The target is demethylmenaquinone methyltransferase from Alphaproteobacteria.

Target sequence: MSEPDLYLLGRAGPEEERLKRQIANLAPDSDQQLERIAIRPGERVLDLGCGPGGVLHLLGKRVGATGSVLGIERDAHFVELARRFVASHALPQVDVREGDAYATGLPRGSFDGAHMRLVLVNVPEPERIVQEMVSLVKPGGWIASFEADFLAHICDPPLAAWDRLLAAYVSYSAARDIDLHIGRRTQRLFRAAGVEALSTDAVVHVYPSGHDRRPILRDFIANVRKGLVDEGFIGRAELEADLQALDRHLADPSVLVTSHLFFRVTGRIPGTRQAPEH

Starting minibinder sequence: MTEDAQRRRIQIILAAAYEKIAKLGAENEEITIVVDILNGDLDNPILRATATAIVDGRDVALTLTDDDVDYS

The predicted pose of the binder on its target:
């Protein structure tokens, strides 16, 4: 089992800024998902892979002053950013701890619910993280995930440069055992881990000119540019030409540009868990 | 149903929802489309798409089901 940094997009300054904007950009979608879960004040909730803030404020609001939220994030810098984010919302019931989503070391069956957003789409071996997450939730507790699928990540009119850049990124990710279509698999992963009462929907956005997520494909390509060229997924000259074509296409306000398809899965841990063997 | 056929059905209902809400004045706004999998079966989904946007400060919304879409 590998312990190196498994996050596909890196943690450099451009990725930090993208993740900070993502907190606000995707908050309505996550708020809608969490509203469908009957989270009660006083619950103890886990946010696995919380990044620089993720949904911590949305969870903190729901559990209230008598509950608690624990965010787990592997990167110490993002832990510090998440703590600042939480402090800015005056949510003392929310704590953030450095930890590994594959192996948290937290007591089994100790949370009323657990949430995860955009973790599985960025790392290999998603089954291991799902197993860790499920093991931490009490019998009868809830599970929620929010994961991307590149199924609906398109532009119209079609652009050959878009298709080449996207294919290069998909191949680059697959070489690292990262499934950019994980969203469609998420319900099955939770079912295989014993989660019941599963419910799934999906959300996609169409981003107009000026929207800060409209260039998301360009941002992803920029973050992995060196690897794409060095490992031969696309040539240097072709990459530069394709990025220029992409920029021209995105600048045209008549061009339709979509988000990824975000699969939102909820479920429940069975009320009676099988006793472990001694 | 093949993975390509499932993928195509989701893409088709999304495109149909977009086209309809764009005609209601949303073409220059952020559009959000939620696709419900009503039967919970991603392999043989029963789909409903709800598109929403804010146009001139007003909420605009519409809903399509499988019956509203030609997947062929």
């Amino acid at each position: 089992m590998s312990e190196p940094d498994l996050y596909l997009l890196g943690r450099a300054g451009p990725e930090e800024e993208r993740l900070k904007r993502q907190i606000a950009n995707l908050a309505p979608d996550s708020d809608q998902q969490l509203e469908r879960i009957a989270i009660r004040p006083g619950e103890r909730v886990l946010d696995l892979g919380c990044g620089p803030g993720g949904v911590l404020h949305l969870l903190g609001k729901r559990v209230g002053a008598t509950g608690s939220v624990l965010g787990i994030e592997r990167d110490a810098h993002f832990v510090e950013l998440a703590r600042r984010f939480v402090a800015s919302h005056a949510l003392p019931q929310v704590d953030v701890r450095e930890g590994d989503a594959y192996a948290t070391g937290l007591p089994r069956g100790s949370f009323d619910g657990a949430h995860m957003r955009l973790v599985l789409v960025n790392v290999p071996e998603p089954e291991r993280i799902v197993q860790e997450m499920v093991s931490l939730v009490k019998p009868g507790g809830w599970i929620a995930s929010f994961e991307a699928d590149f199924l609906a990540h398109i532009c119209d009119p079609p652009l050959a440069a878009w298709d080449r850049l996207l294919a290069a990124y998909v191949s680059y990710s697959a070489a690292r055992d990262i499934d950019l279509h994980i969203g469609r698999r998420t319900q099955r992963l939770f079912r295989a881990a014993g989660v019941e009462a599963l419910s799934t929907d999906a959300v996609v956005h169409v981003y107009p000119s000026g929207h800060d997520r409209r260039p998301i494909l360009r941002d992803f390509i920029a973050n992995v540019r060196k690897g794409l060229v060095d490992e031969g997924f696309i040539g240097r000259a072709e990459l530069e030409a394709d990025l220029q074509a992409l920029d021209r296409h995105l600048a045209d306000p008549s061009v339709l540009v979509t988000s990824h398809l975000f699969f939102r899965v909820t479920g429940r841990i069975p009320g009676t868990r099988q006793a472990p063997e001694h | 149903m093949t993975e390509d056929a499932q993928r195509r059905r989701i893409q088709i209902i999304l495109a149909a929802a977009y086209e309809k809400i764009a005609k209601l004045g949303a073409e220059n706004e952020e559009i959000t489309i939620v696709v419900d999998i009503l039967n919970g079966d991603l392999d043989n989904p029963i789909l409903r798409a709800t598109a929403t946007a804010i146009v001139d400060g007003r909420d605009v919304a519409l809903t399509l089901t499988d019956d509203d879409v030609d997947y062929s």

All structures and outcomes here come from comparing computed models of the interface, and none is measured.

How does a binder carrying R9I, I10L and E19R stack up against the starting design?

Prediction: Behind it, so the starting design remains the current lead. In the binder's first helix, R19 gains a salt bridge to target D156, position 10 still touches target L151, and position 9 still has no steady partner. Binder Q11 loses its hydrogen bond and packing with L151, which may outweigh the gains, but no single mutation can be blamed.

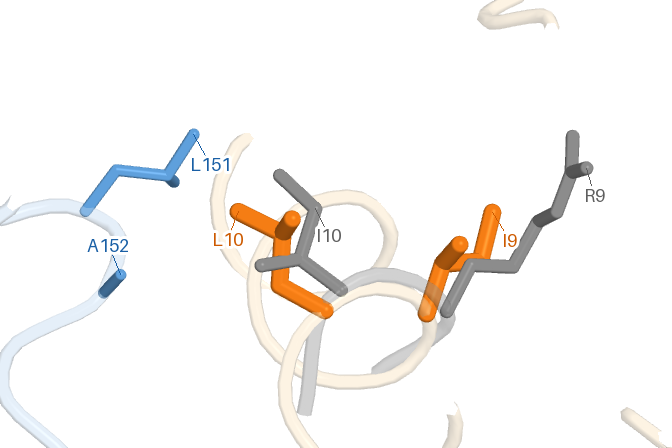
I10L and R9I near target L151 and A152, with the old binder overlaid on the new pose, old side chains gray, new ones orange and target residues blue. These views use one predicted model apiece and draw its polar contacts as dashes; some don't hold up in repeat predictions, and the text doesn't count them.

Is V35A likely to hurt the interaction with the target?

Prediction: No, it probably stays about the same, and the mutation is not kept. This position in the binder's first strand hydrogen-bonds to target A202 through the backbone. Alanine preserves that bond, so valine's extra carbons appear to contribute little.

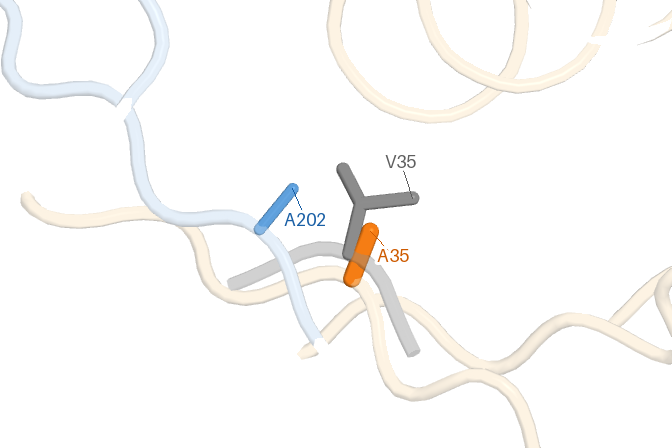
V35A beside target A202.

Are R7A and I10V together a help, a hindrance or neither for binding?

Prediction: A help, and this design becomes the current lead. Both helix positions leave target L151, with A7 now meeting target R184 and V10 meeting target L261. Binder D4 gains a salt bridge to R184, while binder E3 settles against target R184 and R185. Removing an arginine plausibly eases the approach to this positive patch, although the two mutations are not tested separately.

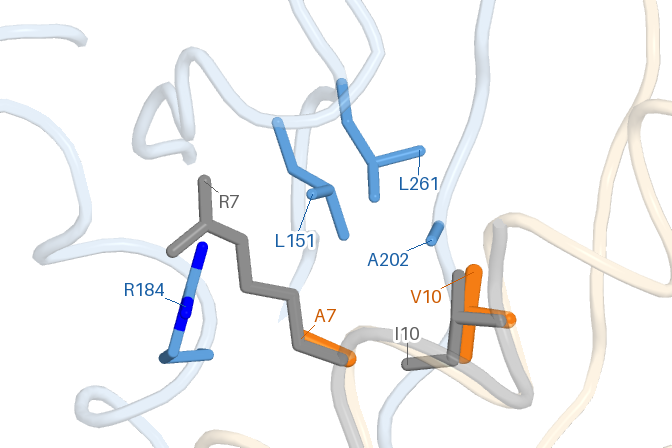
R7A and I10V with target L151, R184, A202 and L261, the old binder overlaid on the new pose.

Do E3K and N28D make the binder hold the target better?

Prediction: No, binding is far worse, and both are dropped. In the current lead, helix residue E3 lies against target R184, R185 and R188, whereas loop residue N28 only grazes target P208 and P253. The variant cannot be placed reliably, so its contacts are unknown. Repulsion between the new lysine and the arginines is a reasonable guess.

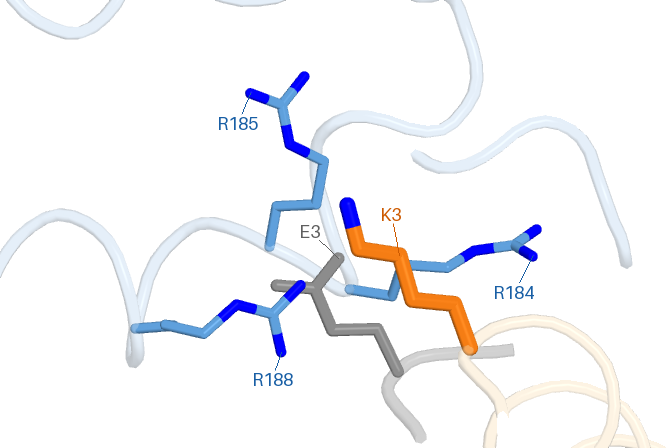
E3K with target R184, R185 and R188.

How does the design with V10L, K20L and N28D compare with the current lead?

Prediction: Ahead of it, and all three mutations carry forward. The binder shifts, and position 10 trades target L261 for A152. Binder I13 now reaches target V204, and binder L14 reaches target I154 and L256, while binder E3 leaves the arginine patch. In the binder, position 20 still lacks a steady partner and D28 only brushes target P208.

Better nonpolar packing along the helix may explain the gain, though the credit cannot be divided. Since N28D is tolerated here, E3K looks the likelier cause of the previous setback.

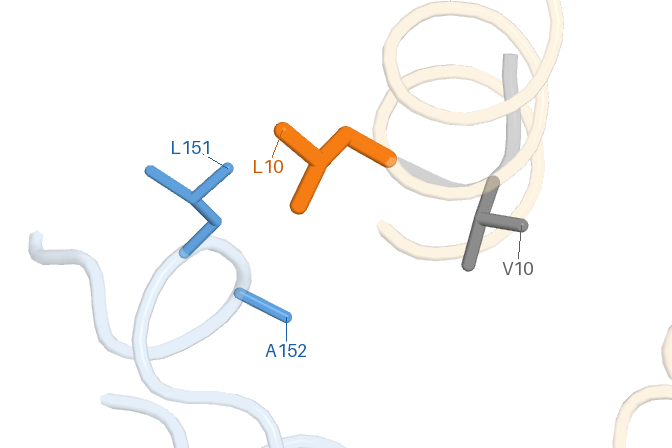
V10L near target L151 and A152, with the old binder superimposed on the new pose.

Would D36I be expected to weaken the interaction?

Prediction: Yes, it likely does, so D36 stays. This binder strand residue sits close to target D201, another negative charge. Isoleucine removes the apparent repulsion and makes only glancing contact with D201, while binder L14 loses target L256. The local contacts do not explain the decline.

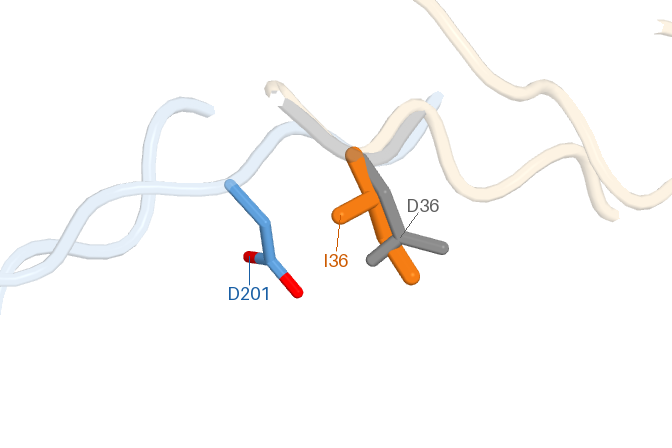
D36I beside target D201.

What is the verdict on D28S with E30K: a help, a hindrance or neither?

Prediction: A large hindrance, and the current lead stands. Binder loop residue E30 hydrogen-bonds to target H205 and H211 and rests against target Y207, whereas D28 hardly reaches the target. Neither K30 nor S28 finds a steady partner. The binder also moves, and its I13 and L14 lose their nonpolar contacts. Lysine cannot accept hydrogen bonds as a carboxylate does, making E30K the stronger suspect.

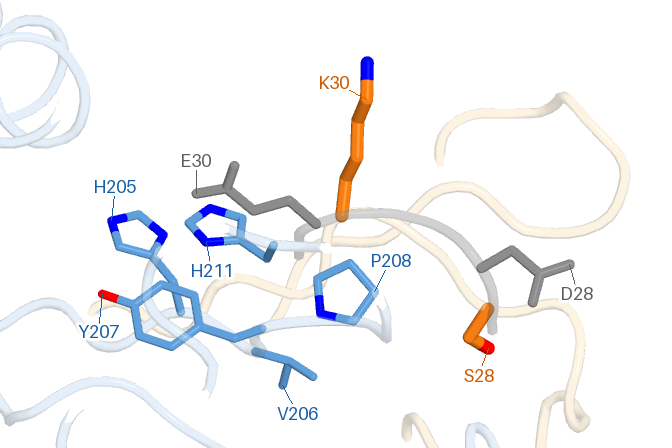
E30K and D28S with target H205, V206, Y207, P208 and H211.

Does combining I13V, A17R and I33V improve binding?

Prediction: No, binding falls sharply, and none is retained. In the current lead, I13 on the helix and I33 on the strand both lean on target V204, while A17 skims target V206 and L256. Shortening the isoleucines and adding a bulky charge could spoil this nonpolar junction. With no dependable pose for the variant, that remains conjecture.

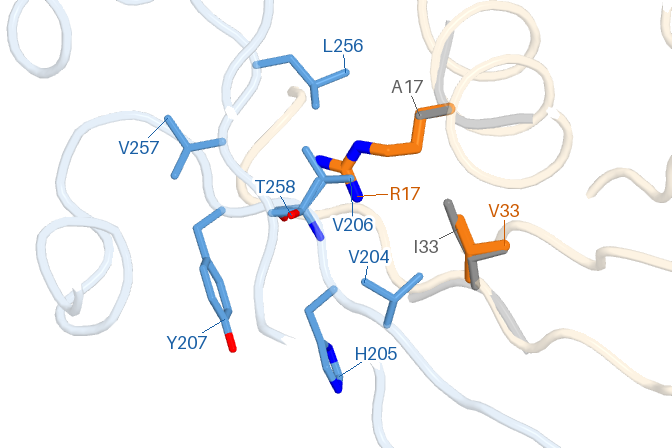
I33V and A17R overlaid on the earlier design's pose, with target V204 through Y207 and L256 through T258.

Where does G40N stand relative to the current lead?

Prediction: Roughly level, so glycine stays. Binder loop residue G40 makes only faint contact with target Q187. Asparagine hydrogen-bonds to Q187 and to the backbone of target L198 and T200, while binder L14 loses target L256. The new bonds may merely repay the cost of taking polar groups out of water.

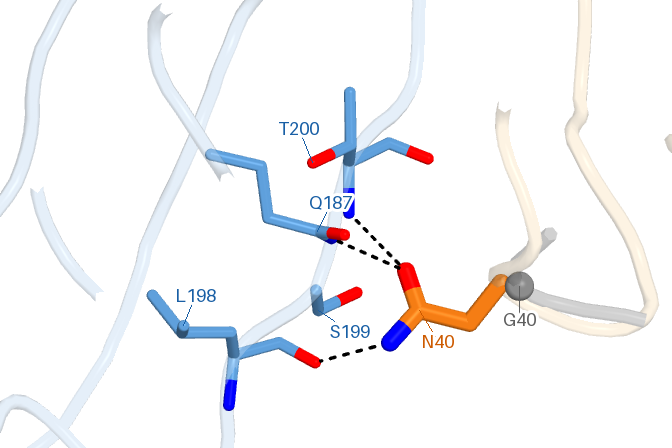
G40N with target Q187, L198, S199 and T200.

Is Q6R likely to harm binding?

Prediction: Yes, it probably does, and it is set aside. Binder helix residue Q6 rests against target R184, whereas R6 brings a positive charge close to target R188. Binder E3 gains a salt bridge to R188, but binder I13 and L14 lose their previous partners as the helix contacts rearrange. Charge repulsion is a plausible cause.

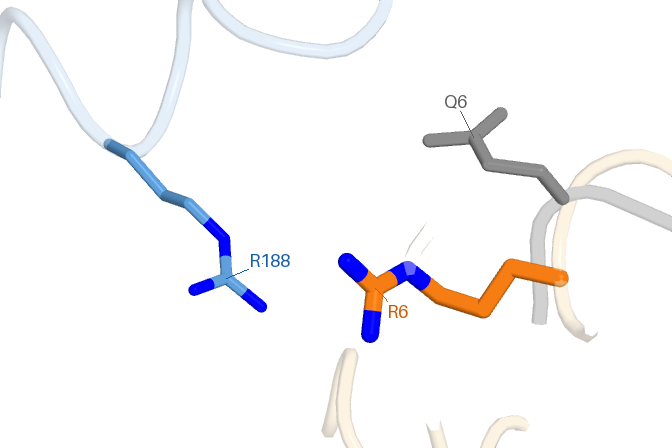
Q6R near target R188, with the old binder overlaid on the new pose.

Does R9I on its own help binding, hinder it or do neither?

Prediction: It helps, and the mutation joins the current lead. On the binder helix, R9 touches target F263, while its replacement sits against target L151. Binder G40 also regains a backbone hydrogen bond to target Q187. Isoleucine probably suits this nonpolar surface better than a charged side chain does. The same mutation belongs to the unsuccessful first design, so its benefit may depend on the accompanying residues.

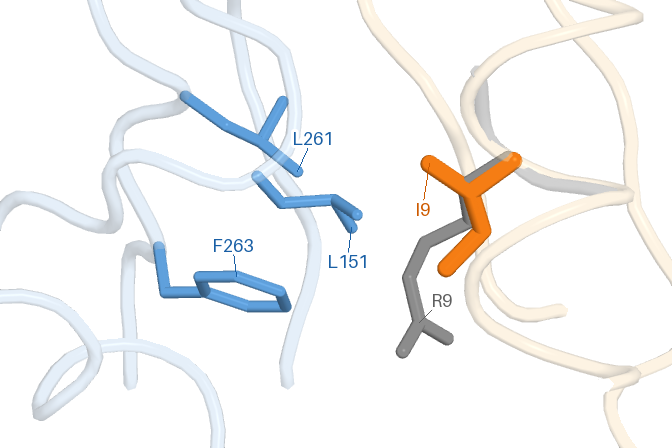
R9I with target L151, L261 and F263.

Do L10V and I37F give the binder a better grip?

Prediction: No, binding stays about the same, and neither is adopted. On the binder strand, I37 only grazes target T200 and F263, while F37 lies against both and also meets target D201 and A202. Binder position 10 exchanges target A152 and I154 for L151, and binder D43 loses its salt bridge to target R188. The gains and losses may cancel.

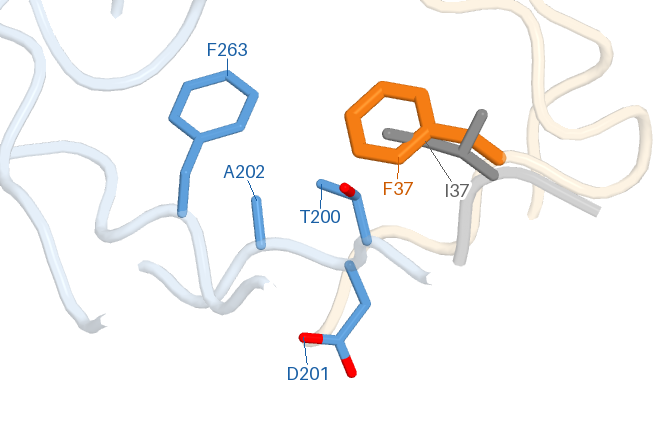
I37F with target T200, D201, A202 and F263.

How does a binder with T32Q and I33Y measure up to the current lead?

Prediction: Far behind it, so both strand mutations are discarded. Binder position 32 swaps its hydrogen bond with target H205 for one with target D29. Binder Y33 keeps the backbone bond and packing with target V204 and adds target V206, while binder D43 loses its salt bridge. These changes do not readily explain so large a drop, though threonine and isoleucine, both beta-branched, may support this strand's fit better.

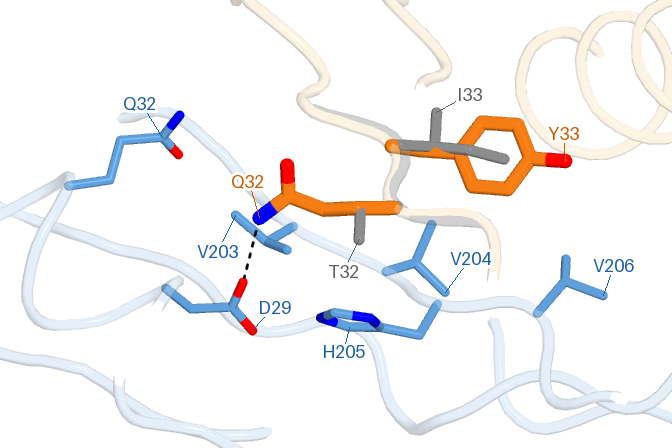
Binder mutations T32Q and I33Y with the target's D29, Q32 and V203 through V206.

Are E30D and D43E likely to hurt the interaction?

Prediction: No, it is probably little changed, and the current lead is retained. Binder D30 keeps the hydrogen bonds to target H205 and H211, though it no longer touches target Y207. Binder E43 preserves the salt bridge to target R188. At these loop positions, the carboxylate seems to matter more than side-chain length.

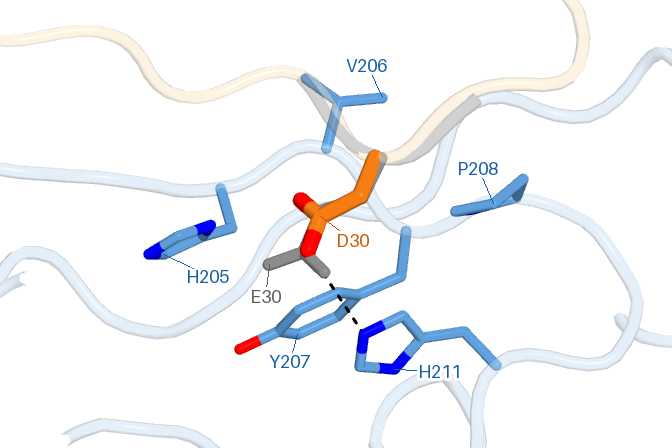
E30D with target H205 through P208 and H211.

The best design overall carries R7A, R9I, I10L, K20L and N28D. It has a confidently modelled interface and is predicted to bind far better than the starting design.

Final sequence: MTEDAQARILQIILAAAYELIAKLGAEDEEITIVVDILNGDLDNPILRATATAIVDGRDVALTLTDDDVDYS

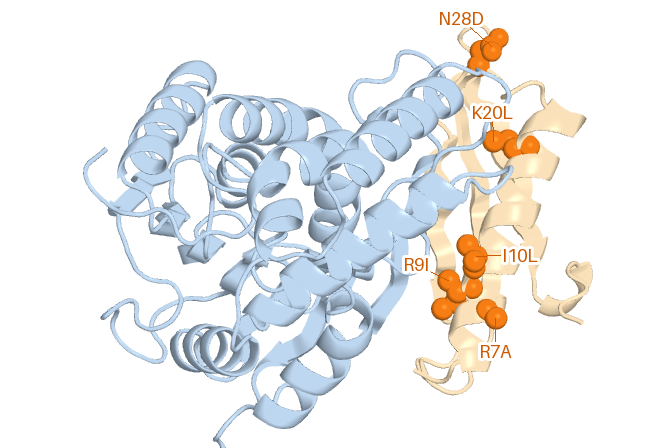
The final complex, with the target pale blue, the binder pale orange and side chains that differ from the start as orange spheres.

For this target, the predictions favor a binder strand whose positions 31, 33 and 35 pair through the backbone with target V206, V204 and A202. Binder T32 and I33 are best kept, position 35 accepts valine or alanine, and aspartate beats isoleucine at 36. An acidic side chain at binder position 30 suits target H205 and H211, and another at 43 complements target R188.

Along the binder helix, the models favor nonpolar residues at 9, 10, 13 and 14 to cover target L151, A152, I154 and V204. They suggest avoiding positive charges at binder positions 3, 6 and 7, near the target's arginines, and at 17 and 30, although only position 6 is tested alone. Extra contacts from binder positions 37 and 40 bring no clear predicted gain in the designs tried.